Substitutions in a nanobody designed against the toxin RelE

The starting design is a 120-residue nanobody that sets all three of its CDR loops against a patch of helices and strands on the addiction module toxin RelE from the Microgenomates group. All structures and binding effects described here are computed and would need to be confirmed by experiment.

Target sequence: MRLTILGSARKQLKGLPKFKQIIVSQKIRALTTGKQISNVETLSGYRSVYRVRVGDYRIVYKRTIDEVCVVVIGHRKEAYKLLERLLG

Starting nanobody: QGQLVESGGGLVQPGGSLRLSCADAGSTFRYYHVGWYRQAPGKERELVARIKIFGKINYADFVKGRFTISRDNAKSTLYLQMNSLKPEDTAMYYCAKEEPGGLPGDEIYWGQGTRVTVSA

Here is the predicted structure of the unmutated complex.
Amino acid sequence: MRLTILGSARKQLKGLPKFKQIIVSQKIRALTTGKQISNVETLSGYRSVYRVRVGDYRIVYKRTIDEVCVVVIGHRKEAYKLLERLLG
Amino acid sequence: QGQLVESGGGLVQPGGSLRLSCADAGSTFRYYHVGWYRQAPGKERELVARIKIFGKINYADFVKGRFTISRDNAKSTLYLQMNSLKPEDTAMYYCAKEEPGGLPGDEIYWGQGTRVTVSA
């Protein structure tokens, strides 16, 4: 399964503390395995768009049959701002 | 390489119609905000219409129901149907593909533009 991390999400990832970068990166790679992933929710009103929780962080991604595309990575305190920019 | 190419501009009389197209040879539009902007001589570039990454559509107030933005993900093509054209709509029209994060350094990819002229 192909993994794409959009430029804005890549910048967000690089802005995290090093140990959080590792944990978040591990979760992102798990999204491509096809296995069941805990703490995943659909975004209401959107097809194939999901949010997964990693501690205090949220990863918003789109999944098709052959691709996972990470769009947003952010702290839960900022999650509404990030979603508003995407949905908006 | 994600190069955007616009077409469909031209000369039209007031009240006429045009359909602009924008093709993306290098990637799909579905992972970006996509839209049309315009720039008349001596004016700043302004938003005409945008489809957000997850499907919400925004129109500028001056559109007032005359234009319809749409896209065909299978063809990686963005469209602008322009009806009831006015001389004030005369401008260079640009296709844009915008990274959806809204962060400093997020890129906007522009086409070269297609000219629309509305005159008698």
């Amino acid at each position: 399964m192909r993994l794409t991390i959009l430029g804005s999400a890549r910048k967000q990832l690089k802005g995290l503390p090093k140990f959080k970068q590792i944990i978040v990166s591990q979760k992102i790679r798990a999204l491509t395995t096809g296995k069941q992933i805990s703490n995943v929710e659909t975004l209401s009103g959107y097809r194939s768009v999901y949010r997964v929780r990693v501690g205090d962080y949220r990863i918003v991604y789109k999944r098709t049959i052959d691709e996972v595309c990470v769009v947003v990575i952010g702290h839960r305190k900022e999650a509404y701002k990030l979603l508003e920019r995407l949905l908006g | 390489q994600g190069q955007l190419v616009e077409s469909g501009g031209g000369l039209v009389q007031p009240g006429g119609s045009l359909r602009l197209s924008c093709a993306d040879a290098g990637s799909t539009f579905r992972y970006y905000h996509v839209g049309w902007y315009r720039q008349a001589p001596g004016k700043e570039r302004e938003l005409v219409a945008r489809i957000k990454i997850f499907g919400k559509i925004n129109y500028a107030d001056f559109v007032k129901g005359r234009f319809t933005i749409s896209r065909d993900n299978a063809k990686s093509t963005l469209y602008l149907q322009m009806n009831s054209l006015k001389p004030e709509d005369t401008a260079m029209y640009y296709c844009a593909k915008e990274e959806p994060g809204g962060l400093p350094g997020d890129e906007i990819y522009w086409g070269q533009g297609t000219r629309v002229t509305v005159s008698a």

Numbering is sequential along each chain and follows no antibody scheme. In CDR1, Tyr31 lies against target Leu6, Glu67 and Cys69 and hydrogen bonds to Glu67, while His33 touches target Leu86. In CDR2, Lys52, Ile53 and Phe54 cover the target's C-terminus. CDR3 reaches target Ser8, Lys11 and Gln12. Each variant is compared with its parent, the best design at that point.

Changing binder Asp106 to Ser leaves predicted binding about the same, and the parent is kept. The salt bridge to target Lys11 disappears, and the backbone hydrogen bond to target Ser8 shifts from binder Gly101 to Pro100. This salt bridge appears dispensable.

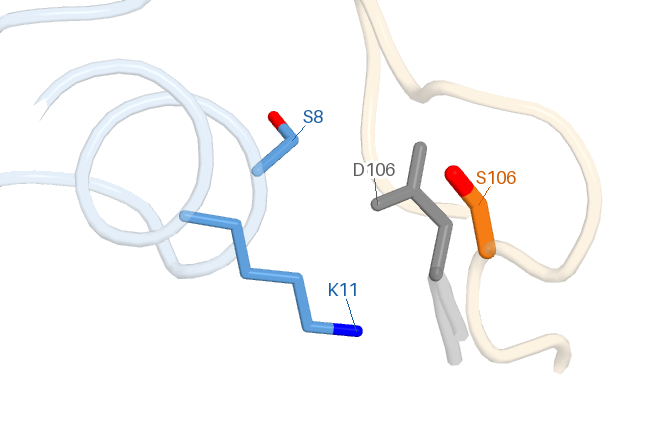
Binder Asp106 to Ser, with the old side chain in gray, the new one in orange, and target Ser8 and Lys11 in blue. Each close-up shows one of several predicted models, with close polar atoms joined by dashes; some don't hold up in repeat predictions, and the text doesn't count them.

Substituting binder Gly101 to Asp is predicted to impair binding. The glycine backbone hydrogen bonds to target Ser8, whereas the variant cannot be placed reliably. A charged side chain may be hard to accommodate here.

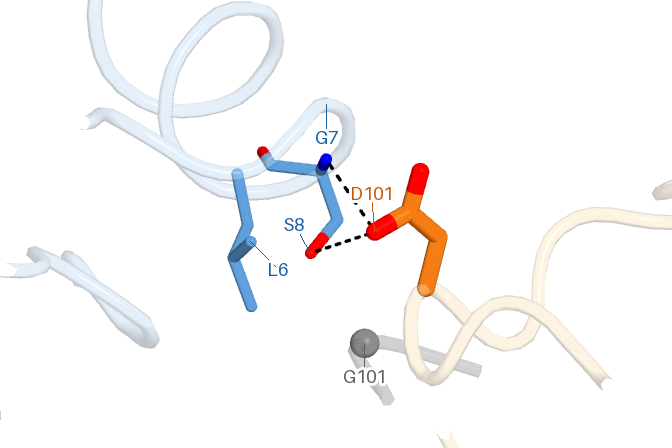
Binder Gly101 to Asp, beside target Leu6, Gly7 and Ser8.

With binder His33 to Asn, the modelled interface rates about the same, and the substitution is not kept. Histidine rests on target Leu86, but the variant's placement is uncertain, so contacts cannot explain the tie.

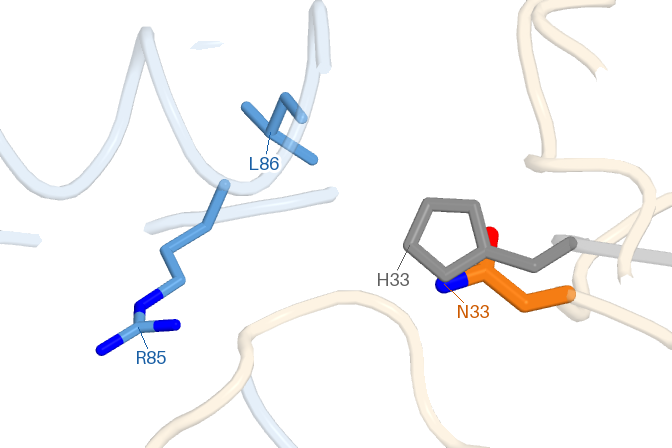
Binder His33 to Asn, beside target Arg85 and Leu86.

Binder Pro100 to Gly makes little difference to predicted binding, and proline stays. Packing against target Leu6 and Leu86 gives way to a backbone hydrogen bond with Ser8, a gain that may offset the loss.

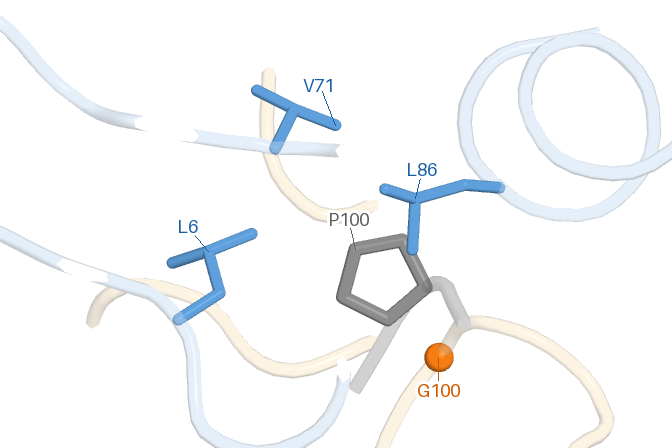
Binder Pro100 to Gly, with target Leu6, Val71 and Leu86.

When binder Tyr31 to Arg is combined with Ile53 to Val, the modelled interface deteriorates. In the parent, tyrosine packs around target Leu6 and bonds to Glu67, and isoleucine touches target Leu86. The variant has no dependable pose, and neither substitution can be blamed alone.

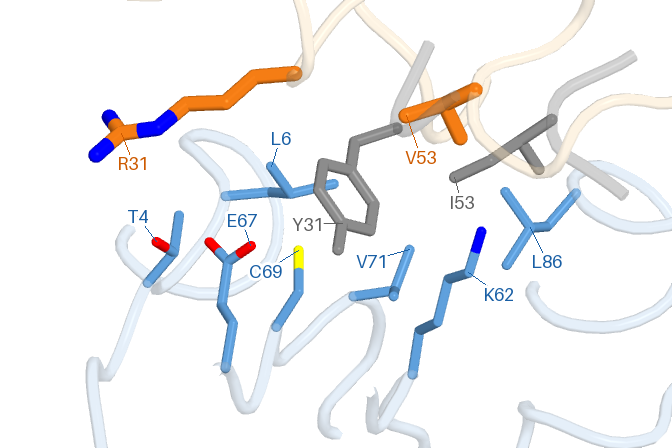
Binder Tyr31 to Arg and Ile53 to Val, with target Leu6, Glu67, Cys69 and Leu86.

Changing binder Lys52 to Phe is predicted to improve binding greatly, and this variant becomes the parent. Lysine hydrogen bonds to the backbone of target Arg85 and touches Gly88. Phenylalanine gives up that bond but lies against both Leu87 and Gly88, while binder Glu99 gains contact with target Gly7. The leucine-rich end of the target probably suits a nonpolar ring better than a flexible, charged chain.

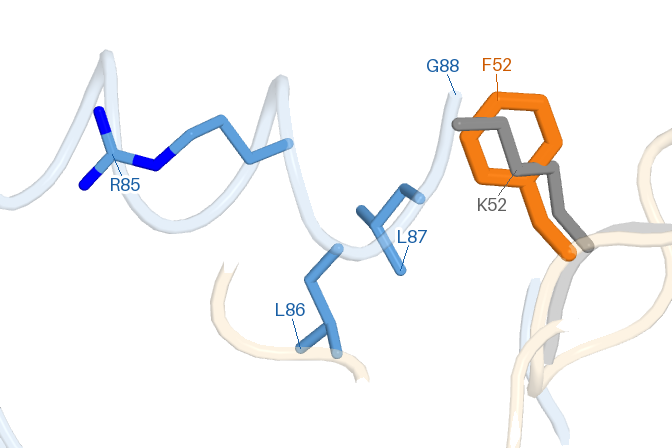
Binder Lys52 to Phe, with target Arg85 through Gly88.

Binder Phe54 to Trp makes the modelled interface deteriorate. Phenylalanine sits among target Tyr46, Val49, Lys62, Val71, Leu86 and Leu87. Tryptophan reaches Val60 but leaves Leu86, and binder Glu99 parts from target Gly7. The larger ring may shift how the nanobody sits in this mostly hydrophobic pocket.

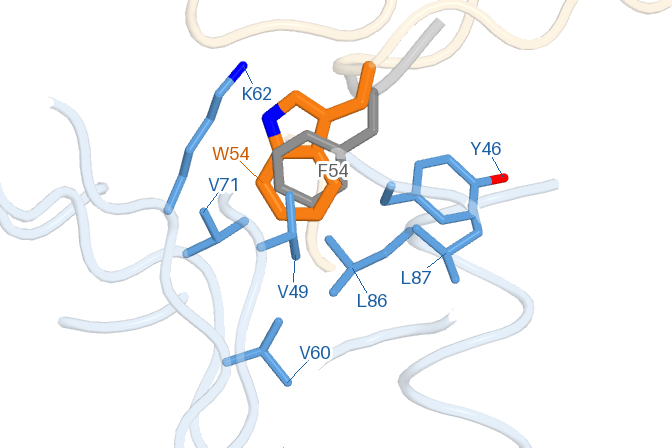
Binder Phe54 to Trp, among target Tyr46, Val49, Val60, Leu86 and Leu87.

Substituting binder Leu103 to Thr is predicted to impair binding. Leucine leans on target Gln12, whereas threonine makes no lasting contact, perhaps because it is shorter. Binder Glu99 again loses touch with target Gly7.

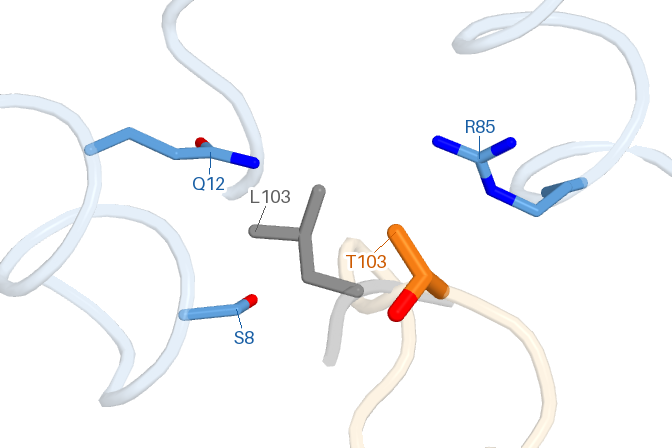
Binder Leu103 to Thr, with target Ser8, Gln12 and Arg85.

With binder Phe52 to Tyr and Gly102 to Tyr together, the modelled interface deteriorates sharply. Tyr52 keeps the contacts with target Leu87 and Gly88, and Tyr102 reaches target Leu82. However, binder Gly101 and Asp106 lose their hydrogen bonds to target Ser8, and Asp106 its salt bridge to Lys11. Added bulk may displace CDR3, although the effects of the two substitutions cannot be separated.

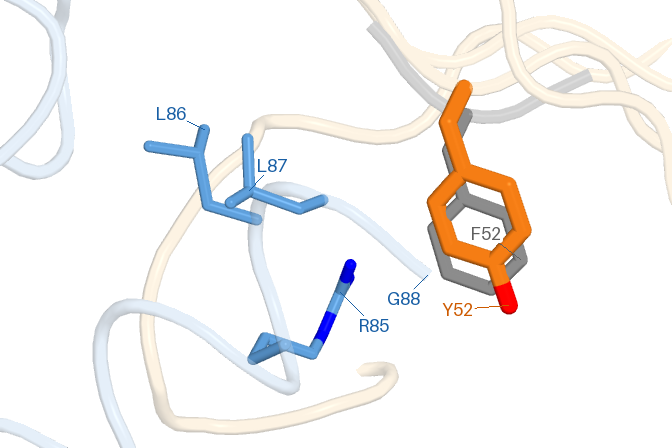
Binder Phe52 to Tyr, with target Arg85 through Gly88.

Binder Tyr31 to Ile is predicted to impair binding severely. The parent's tyrosine covers target Thr4, Leu6 and Cys69 and hydrogen bonds to Glu67, while the variant finds no reliable placement. Isoleucine has neither the flat ring nor the hydroxyl, suggesting that hydrophobicity alone is insufficient.

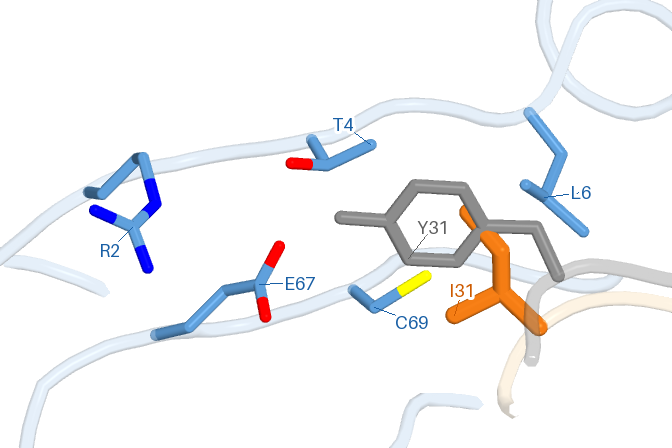
Binder Tyr31 to Ile, with target Thr4, Leu6, Glu67 and Cys69.

On changing binder Glu99 to Asp, the modelled interface deteriorates greatly. Glutamate touches target Gly7 and forms a salt bridge with Lys11. Aspartate, one methylene shorter, hydrogen bonds to Gly7 and Ser8 instead, and binder Leu103, Gly105 and Asp106 lose contacts with target Gln12, Lys11 and Ser8, respectively. Since the charge is unchanged, reach seems to matter.

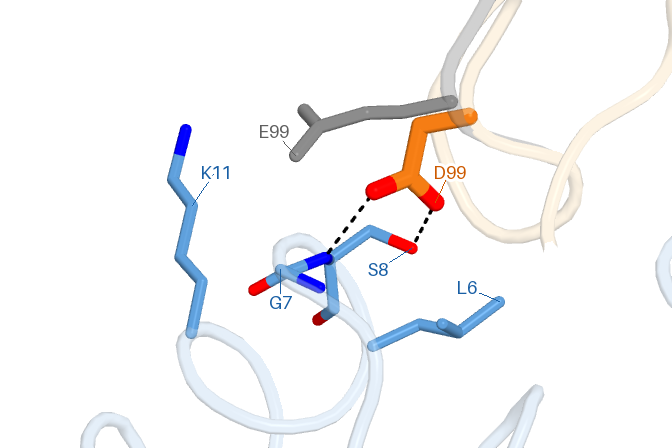
Binder Glu99 to Asp, with target Gly7, Ser8 and Lys11.

Combining binder Pro100 to Val with Leu103 to Thr is predicted to improve binding, and both are carried forward. Proline touches target Val71 in this parent, whereas valine meets Leu86 and makes a backbone hydrogen bond to Ser8. The backbone of binder Gly102 also gains a bond to target Arg85, while Thr103 only grazes Gln12. Because Leu103 to Thr was unfavorable alone, valine is the likely source of the gain, perhaps by freeing the backbone from the proline ring while keeping nonpolar packing that glycine cannot offer.

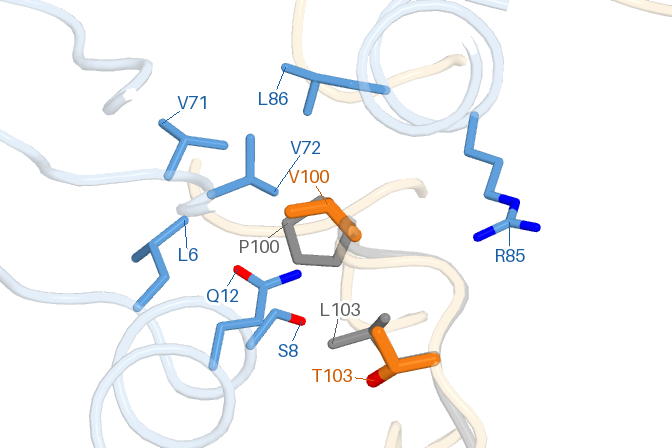
Binder Pro100 to Val and Leu103 to Thr, with target Ser8, Gln12, Val71 and Leu86.

When binder Phe52 is changed to Lys, the modelled interface deteriorates. Lysine bonds to the backbone of target Glu84 and Arg85 but leaves Leu87. Binder Ile53 also loses target Leu86, and binder Lys56 its hydrogen bond to Gly88. In this parent, the new polar contacts apparently do not repay those losses.

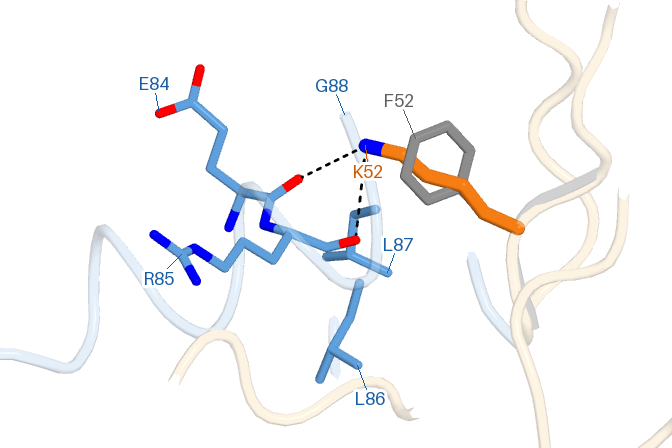
Binder Phe52 to Lys, with target Glu84 through Gly88.

Binder Glu99 to His is predicted to impair binding greatly. The salt bridge to target Lys11 vanishes, and histidine holds no stable contact. Hydrogen bonds from binder Gly101 and Asp106 to target Ser8, and from Gly105 to Lys11, also go. As with aspartate, this suggests that glutamate positions the rest of CDR3.

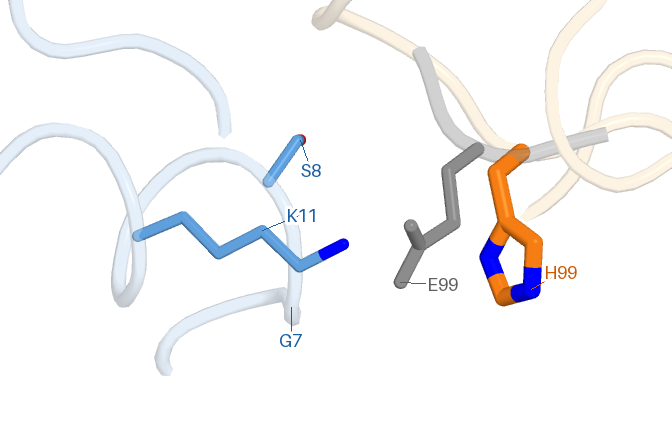
Binder Glu99 to His, with target Gly7, Ser8 and Lys11.

With binder Gly101 to Ala, the modelled interface improves, giving a new parent. The backbone hydrogen bond to target Ser8 persists and that from binder Gly102 to target Arg85 is lost, so the contacts do not explain the gain. A methyl group may steady the loop without the charge or size of aspartate.

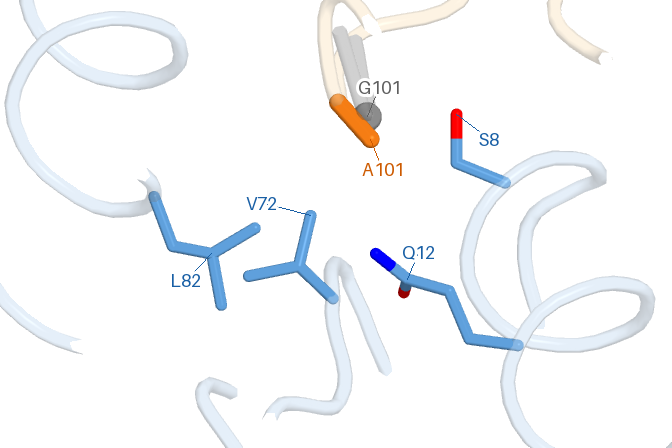
Binder Gly101 to Ala, with target Ser8, Gln12, Val72 and Leu82.

Pairing binder Phe52 to Lys with Gly102 to Leu leaves predicted binding about level, and the parent stands. Lysine again trades target Leu87 for backbone bonds to Glu84 and Arg85, while Leu102, like glycine, only brushes Arg85. Binder Asn58 replaces Lys56 in bonding to target Gly88, and binder Asp106 gains a salt bridge to Lys11. These shifts may compensate for the missing ring, whose advantage seems to depend on context.

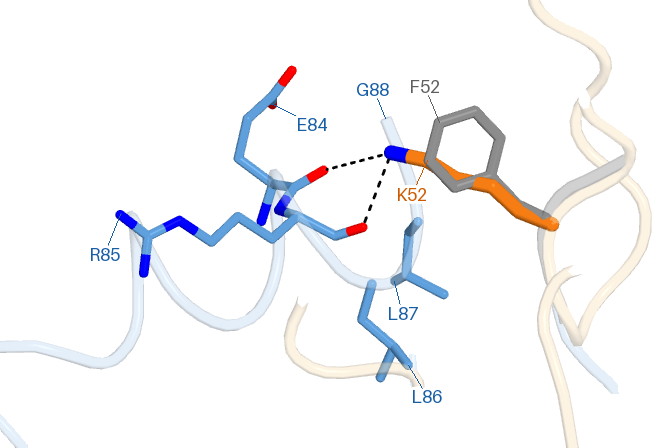
Binder Phe52 to Lys, beside target Glu84, Arg85, Leu87 and Gly88.

Binder Tyr31 to Leu causes a large deterioration of the modelled interface. Tyrosine's contacts with target Thr4, Leu6, Glu67 and Cys69 give way to an uncertain pose. As with isoleucine, an aliphatic chain seems unable to replace the phenol group.

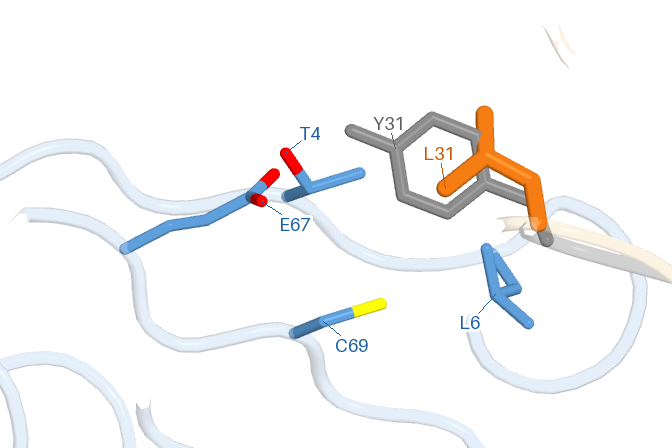
Binder Tyr31 to Leu, with target Thr4, Leu6, Glu67 and Cys69.

Changing binder Gly102 to Pro is predicted to impair binding. Proline gains a backbone hydrogen bond to target Arg85, and binder Asp106 a salt bridge to target Lys11. However, binder Glu99 loses both Gly7 and Lys11, and Ile53 leaves target Leu86. The rigid residue may bend CDR3 so that Glu99 is drawn away.

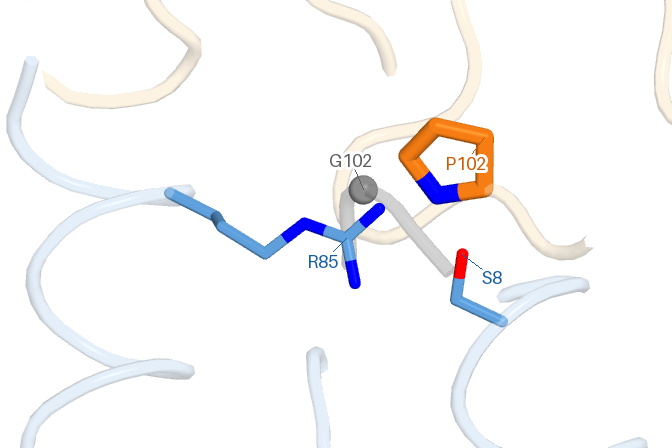
Binder Gly102 to Pro, with target Ser8 and Arg85.

The best design overall carries Lys52 to Phe, Pro100 to Val, Gly101 to Ala and Leu103 to Thr. It is predicted to bind far better than the starting nanobody, and its interface is modelled with confidence.

Final nanobody: QGQLVESGGGLVQPGGSLRLSCADAGSTFRYYHVGWYRQAPGKERELVARIFIFGKINYADFVKGRFTISRDNAKSTLYLQMNSLKPEDTAMYYCAKEEVAGTPGDEIYWGQGTRVTVSA

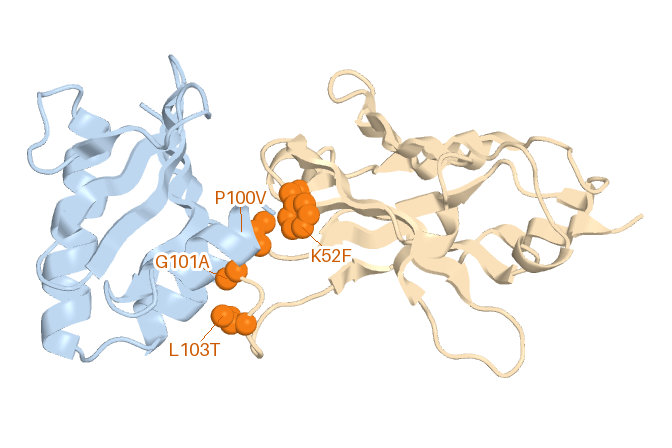
The final complex, with the target in pale blue, the binder in pale orange and the side chains that differ from the start as orange spheres.

The predictions favor a binder with aromatic side chains in CDR1 and CDR2: Tyr31 against target Leu6 and Glu67, Phe52 over target Leu87 and Gly88, and Phe54 in the pocket around target Tyr46, Val49 and Val71. In CDR3 they favor Glu99, long enough to pair with target Lys11, followed by the small nonpolar Val100 and Ala101, whose backbones bond to target Ser8. They disfavor aliphatic residues at binder position 31, a larger ring at 54, Asp or His at 99, Asp at 101, Pro at 102, Thr at 103 on its own, and tyrosines at 52 and 102 together. Across these models, a new contact tends not to help when it costs CDR3 its hold on target Ser8 and Lys11.